Biochemist: An exposed strand edge offers backbone hydrogen bonds, but water can supply those too. How does a binder pair with such an edge while covering the greasy side chains beside it? That is the problem posed by this DUF6894 domain-containing protein from Methylobacteriaceae.

The target sequence is: MPHYFFDVHDGVQILDDVGQPFPDIATAKVEAMRIAAGFVCRPSHADEGGAVVIAIRDAPDSVLATVRLGFVVEC

The starting minibinder, 82 residues long, is: SRRRRRRRLLRFYFAFDGQQRAVQFETNASPEELEEVKERLREAFEELLEEVDDEEVRRLLRRMYRRFARIIEEAIAEARAA

In silico complex, binder last:
């Protein structure tokens, strides 16, 4: 089963050095959406919102897809 | 007497690999504009749910939607009270 890596970008970059197996990229995209939605829904973002980009990699220099999810409040 | 409402910009966006949906507004917009934004957000969110089969992910996305909708509703209430 292919391994995919989910890097988190939320103003800083957090690289995934562990990875997870999924049957295909379509299934990996669902996991990326779960990560993004979980991040945006955290209690620390309840009244200010949050924004995140998840980059899905299968190799160090190979970004296959991105998931972008956000709610941003600017004063 | 006049009251000045504090301007805040809100962006609600989600993108799924090359297809981005976004709704943007300022919180001091008219109540009519804010109602339109709320409807656009609902439509964009329903389209997003059509792309997701996982029930846990769908639940999280619905929770996110409710939080965004609440903020718009509060802005509508403030705009009507002014």
């Amino acid at each position: 089963m292919p391994h995919y890596f989910f890097d988190v970008h939320d103003g800083v970059q957090i690289l995934d050095d562990v990875g997870q197996p999924f049957p295909d990229i379509a299934t990996a995209k669902v996991e990326a959406m779960r990560i993004a939605a979980g991040f945006v829904c955290r209690p620390s973002h309840a009244d200010e919102g949050g924004a995140v980009v998840i980059a899905i990699r299968d190799a160090p220099d190979s970004v296959l897809a991105t998931v972008r999810l956000g709610f941003v409040v600017e004063c | 007497s006049r009251r000045r409402r504090r301007r805040r910009l809100l962006r609600f966006y989600f993108a799924f690999d090359g297809q981005q949906r976004a709704v943007q507004f300022e919180t001091n917009a008219s109540p009519e504009e804010l109602e339109e934004v709320k409807e656009r957000l609902r439509e964009a969110f329903e389209e997003l749910l059509e792309e997701v089969d996982d029930e846990e992910v769908r639940r999280l996305l619905r929770r996110m939607y409710r939080r965004f909708a609440r903020i718009i509703e509060e802005a509508i209430a403030e705009a009507r009270a002014a």

Structural biologist: All structures and binding effects here are computed from modelled interfaces, not measured. The binder's first strand pairs with the target strand running from T66 to E74. Binder R11 and D17 form salt bridges with target E74 and K29 respectively, and binder F16 lies against target K29, M33 and V67. The binder's second helix covers target M33, R34, A37 and V40, all helical, and reaches target L69 and F71 on the strand.

Biochemist: How would binding shift if the binder took on R7K/A15V/R63Y?

Structural biologist: It is predicted to weaken. Binder A15 makes a backbone hydrogen bond with target R68, helical R63 grazes target C41, and loop residue R7 has no steady partner. The mutant has no reliable pose, so I cannot single out a cause. The starting design remains the incumbent, our best so far.

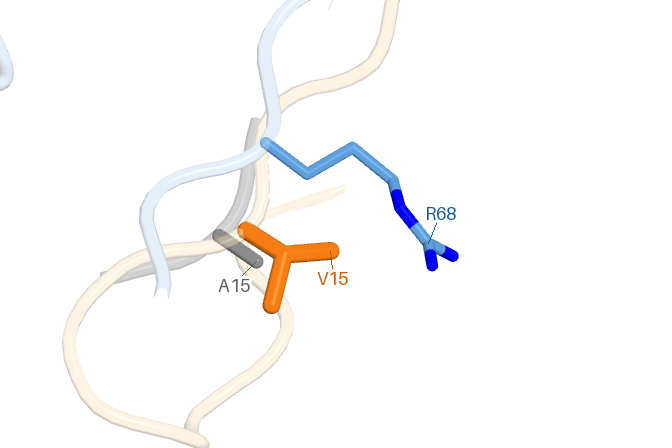
Binder change A15V is shown near target R68, with the old side chain gray, the new one orange and target residues blue. Throughout, dashed lines are the polar contacts of just the one model drawn; some don't hold up in repeat predictions, and the text doesn't count them.

Biochemist: Before I put Q20W/D54Y/R67T on the order sheet, does it hurt binding?

Structural biologist: Yes, predicted binding suffers. In the incumbent, Q20 on the second strand brushes target R68, loop residue D54 rests on target V30, and helical R67 hydrogen-bonds to the backbone of target V40 and H45. Threonine lacks arginine's reach, which may matter, but the mutant's placement is uncertain.

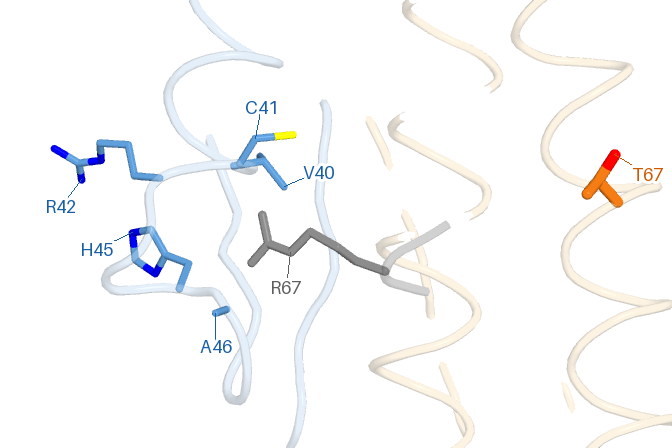
R67T is overlaid on the earlier pose, near target V40, H45 and A46.

Biochemist: Does Q20A/L60F make the association less stable?

Structural biologist: Yes, it is computed to be less stable. Binder L60, on the second helix, sits against target A37, whereas binder Q20 hardly engages. A rigid phenyl ring might crowd the meeting of the helices, though no dependable pose confirms that.

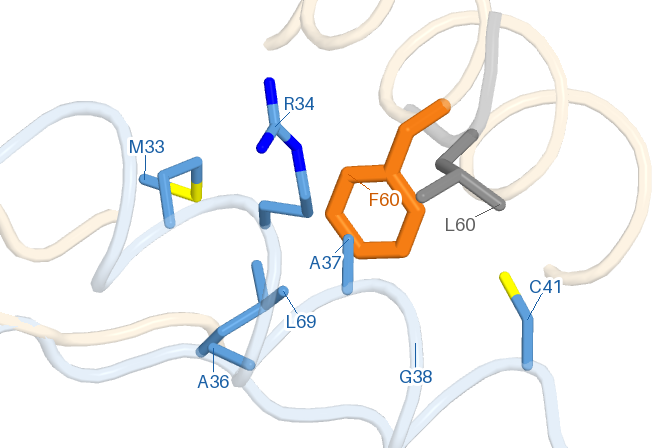
L60F is overlaid on the earlier pose, near target M33, A37 and C41.

Biochemist: Is F12L/D17G harmful or helpful?

Structural biologist: Harmful, the prediction says. Binder strand residue F12 touches target F71. Just past that strand, D17 pairs with the charge of target K29 and bonds to the backbone of target T66. Glycine removes the carboxylate and could loosen the loop, but the mutant cannot be placed with confidence, and either change could be responsible.

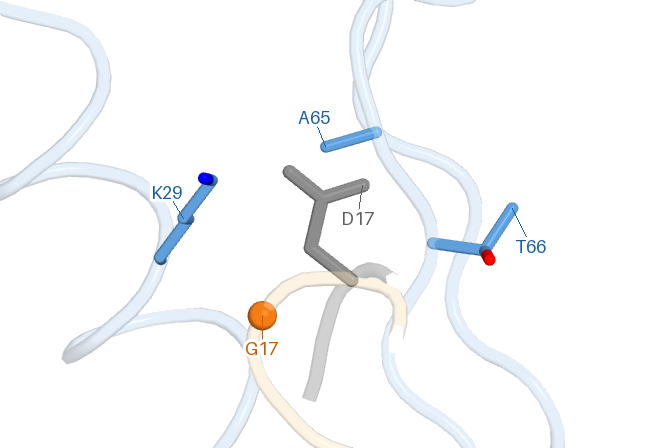
D17G is overlaid on the earlier pose, near target K29, A65 and T66.

Biochemist: How would binding shift with R7K/I71K?

Structural biologist: It is not expected to shift, so the incumbent stays. Binder position 7 still has no steady contact. On the binder helix, K71 keeps isoleucine's contact with target F71, plausibly through its methylenes, and adds a hydrogen bond to the backbone of target D47. Meanwhile binder F12 leaves target F71 and binder D17 loses its bond to target T66, perhaps cancelling the gain.

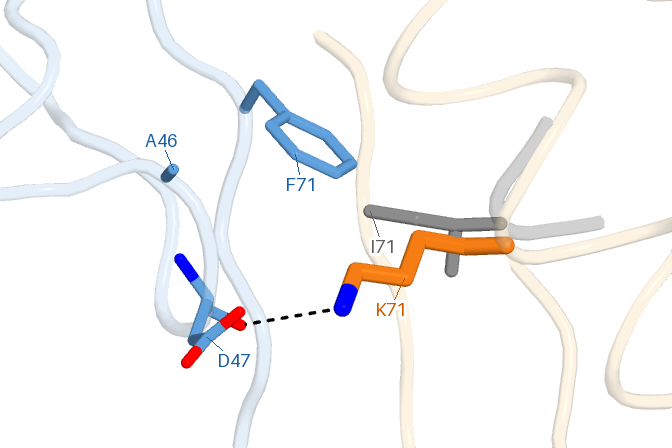
I71K is shown with target A46, D47 and F71.

Biochemist: Before I order R11F/Y13L/R67E, does it hurt binding?

Structural biologist: Yes, modelled binding suffers. On the incumbent's strand, R11 pairs with target E74 and Y13 spreads over target R68, L69, G70 and V72. Phenylalanine cannot form that salt bridge, and glutamate at binder 67 cannot donate hydrogen bonds to backbone carbonyls. Both are only suspects, since no trustworthy pose emerges.

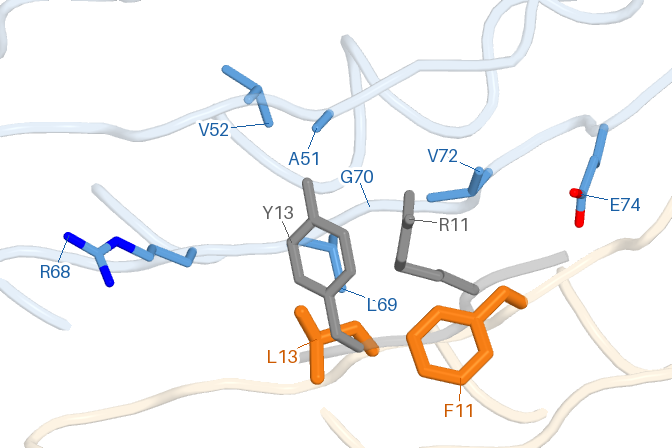
Y13L and R11F are shown with target R68, G70, V72 and E74.

Biochemist: Does R11I/R67V make the complex less stable?

Structural biologist: Yes, its predicted stability falls. Short, branched hydrocarbons replace the arginines that reach target E74 and the backbone of target V40 and H45. The mutant's pose is unresolved, but I suspect that at least one of these positions needs a long hydrogen-bond donor.

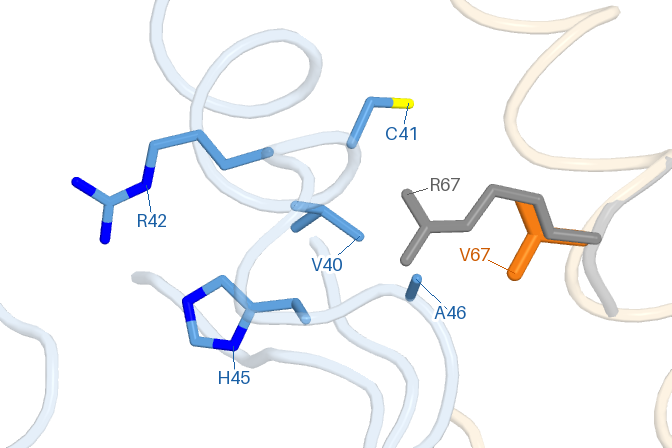
R67V is overlaid on the earlier pose, near target V40, C41 and H45.

Biochemist: Is L10V/A69L harmful or helpful?

Structural biologist: Neither, by the prediction, so it is not carried forward. Binder strand residue L10 touches target F71 and V73, while the shorter valine keeps only V73. Position 69 on the binder helix has no steady contact either way. Binder R8 picks up target V73 and binder Y13 lets go of target L69, which looks like an even trade.

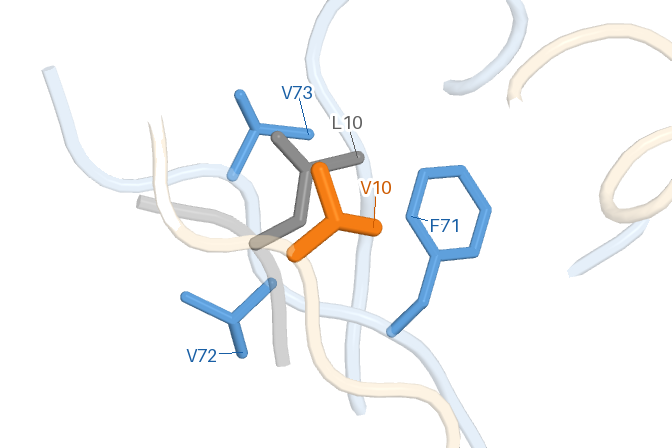
L10V is shown with target F71, V72 and V73.

Biochemist: How would binding shift if the binder took on F14A/L60D/M64I?

Structural biologist: It is predicted to strengthen greatly, and this mutant becomes the incumbent. Binder strand residue F14 rests on target L69, which alanine only skims. On the helix, I64 keeps methionine's contact with target V40 and trades target L69 for C41, while D60 keeps target A37 and also reaches C41.

Elsewhere, binder F12, D17 and L61 lose their contacts with target F71, T66 and M33 respectively, so the contacts alone do not explain the gain. Less bulk around target L69 may let strand and helix settle better, but no change is isolated.

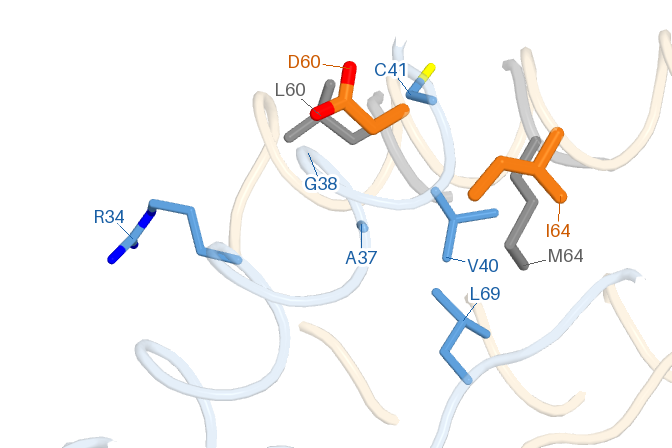
M64I and L60D are shown with target A37, V40, C41 and L69.

Biochemist: Before L10H/R67K/F68H goes on the order sheet, does it hurt binding?

Structural biologist: Yes, predicted binding suffers badly. The incumbent's L10 and helical F68 both lean on target F71, and its R67 bonds to the backbone of target V40, C41 and R42. Histidines bring polarity to a greasy patch, and lysine lacks arginine's broad, flat donor group. That is inference, as the mutant has no credible pose.

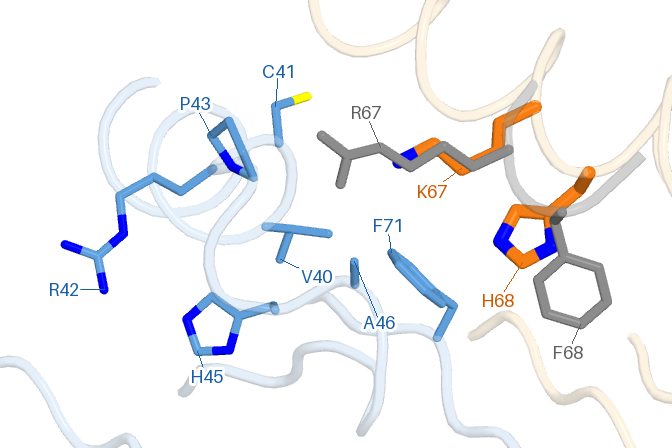
R67K and F68H are shown with target V40, C41, R42 and F71.

Biochemist: Does Y13V/D60L make the association less stable?

Structural biologist: No, it is computed to be more stable, and both changes enter the incumbent. Binder V13 keeps the backbone bond to target G70 and contact with target R68, giving up target L69 and V72. The restored L60 touches target A37 and C41, as aspartate does. Binder D54 gains contact with target V30, and binder I64 with target A37. Valine favors strands and leucine suits a nonpolar patch, so either may contribute.

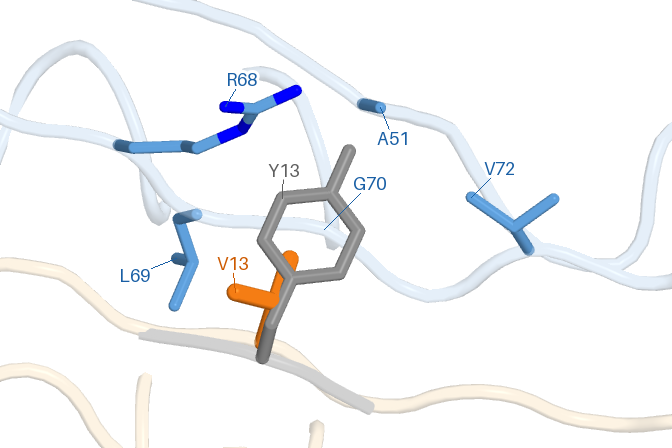
Y13V is shown with target R68, L69, G70 and V72.

Biochemist: Is A15E/D53P harmful or helpful?

Structural biologist: Neither, as modelled, and the incumbent stands. Binder E15 keeps the backbone bond to target R68 and now lies against that residue, though without a salt bridge. In the binder loop, P53 meets target V30 where aspartate has no steady partner, but binder L10 loses target F71. New contacts need not bring a net benefit.

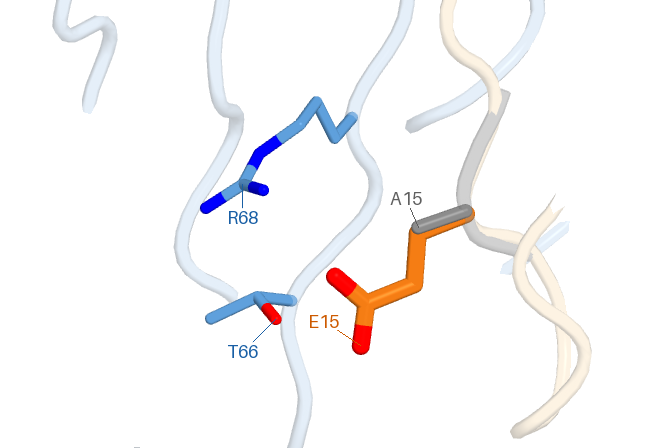
A15E is shown with target T66 and R68.

Biochemist: How would binding shift with F16Y/F68T?

Structural biologist: It is expected to weaken sharply. Binder Y16 still touches target K29, M33 and V67, and binder T68 still touches target F71, so the contacts do not explain it. Each change puts a hydroxyl against largely nonpolar surface, and stripping water from it may be costly.

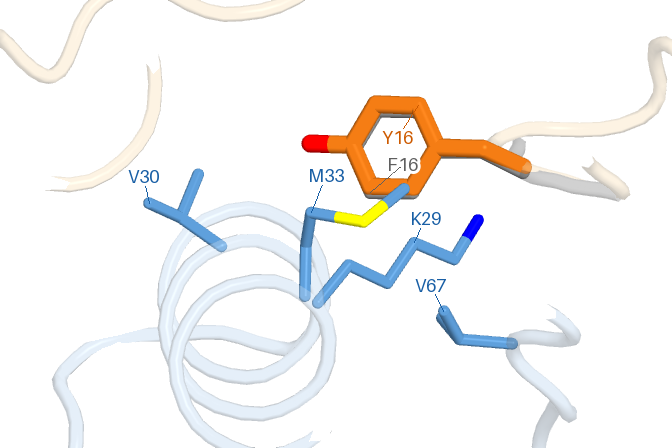
F16Y is shown with target K29, V30, M33 and V67.

Biochemist: Before I order R8M/R11H/L60Y, does it hurt binding?

Structural biologist: Yes, computed binding suffers greatly. In the binder loop, M8 adds target C75 to arginine's contact with target V73. Binder Y60 adds target G38, and binder E56 gains a salt bridge with target R34. Binder H11, however, keeps its backbone bond to target V72 while losing the salt bridge to target E74. That loss, or an awkward ring at binder 60, may outweigh the additions.

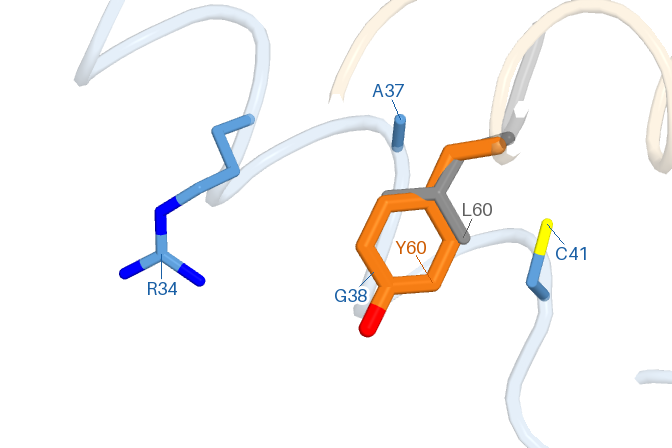
L60Y is shown with target R34, A37, G38 and C41.

Biochemist: Does F16V/D54V/R67Q make the complex less stable?

Structural biologist: Yes, far less stable in the prediction. The incumbent's F16 spans from target M33 on the helix to target V67 on the strand, a gap valine may not fill. Its D54 touches target V30, and its R67 bonds to the backbone of target V40 and C41, where glutamine offers less reach and no charge. Without a reliable pose, I cannot apportion the blame.

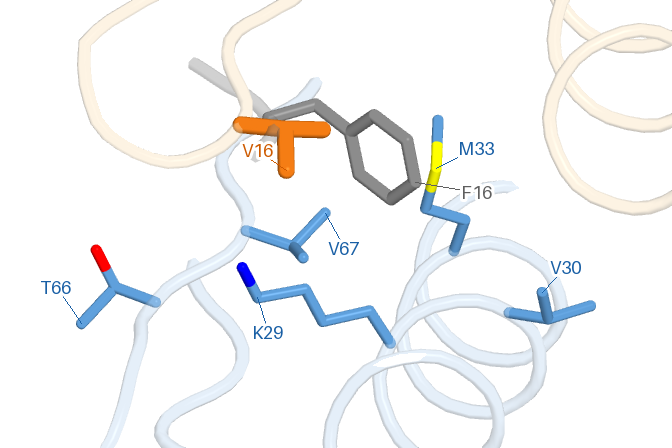
F16V is shown with target K29, M33 and V67.

Biochemist: Is A15P/F68W harmful or helpful?

Structural biologist: Very harmful, according to the prediction. Binder A15 pairs with the backbone of target R68, and proline, lacking an amide hydrogen, tends to disrupt strand pairing. Tryptophan at binder 68 might also be too bulky beside target F71. The mutant finds no convincing pose, so both ideas remain untested.

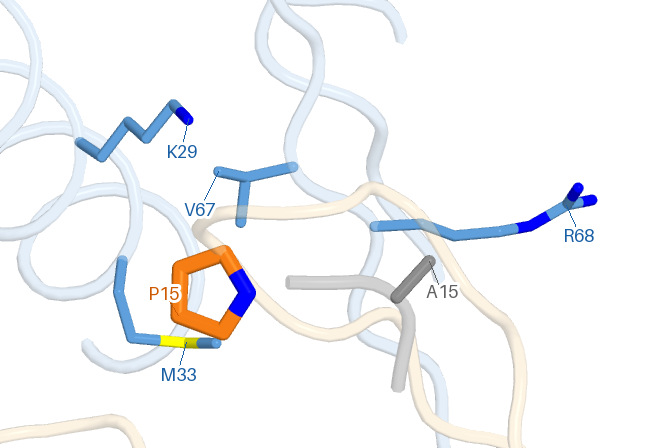
A15P is overlaid on the earlier pose, near target V67 and R68.

Biochemist: How would binding shift if the binder took on L10V/F68I?

Structural biologist: It is predicted to strengthen, and this mutant becomes the incumbent. The partners are unchanged: binder V10 touches target F71 and V73, and binder I68 touches target F71. Compact hydrocarbons may simply fit better around that ring. The neutral L10V/A69L result hints that F68I matters, but it comes from a different background.

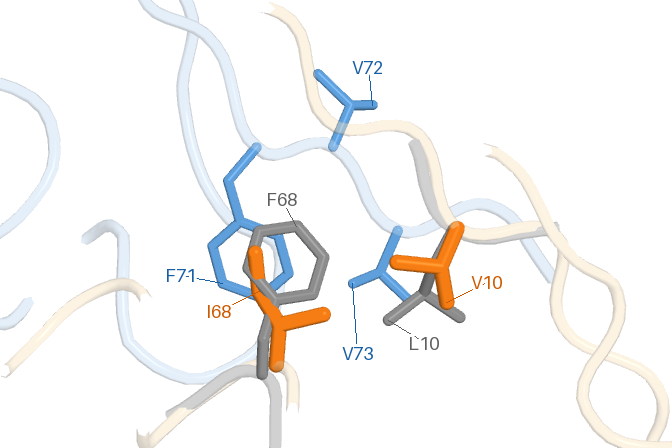
L10V and F68I are shown with target F71, V72 and V73.

Biochemist: Which design is best overall?

Structural biologist: That one, with a confidently modelled interface and far better predicted binding than the start. It carries L10V/Y13V/F14A/M64I/F68I, with position 60 back at leucine.

Its sequence is: SRRRRRRRLVRFVAAFDGQQRAVQFETNASPEELEEVKERLREAFEELLEEVDDEEVRRLLRRIYRRIARIIEEAIAEARAA

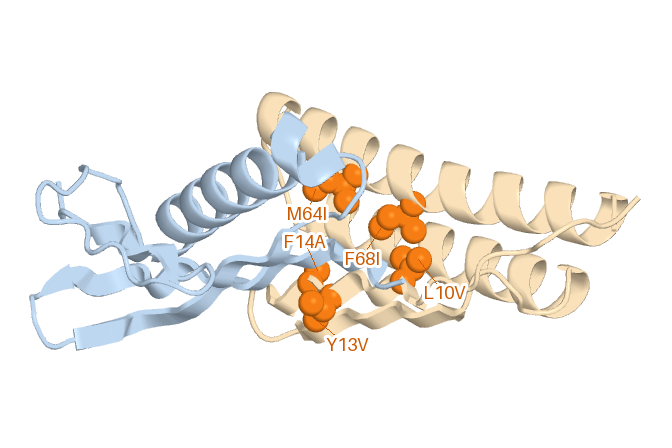
The whole final complex is shown with the target pale blue, the binder pale orange and side chains that differ from the start as orange spheres.

Biochemist: So what does this target want from a binder?

Structural biologist: The predictions favor a strand whose positions 9, 11, 13 and 15 pair with the backbone of target E74, V72, G70 and R68. At its ends they favor binder R11 and D17, opposite the charges of target E74 and K29, and a plain phenyl ring at binder 16 against target M33 and V67.

They also favor modest nonpolar side chains on the binder: valine at 13, alanine at 14, L60 and I64 over target A37 and C41, and V10 and I68 around target F71. Arginine appears preferred at binder 67, reaching the backbone of target V40 and C41, since every mutant replacing it fares worse.

On the binder, they disfavor proline at 15, aromatic rings at 60, polar or oversized residues at 68, and replacing R11, F16 or D17. Because the changes always come in groups, each of these preferences is an inference.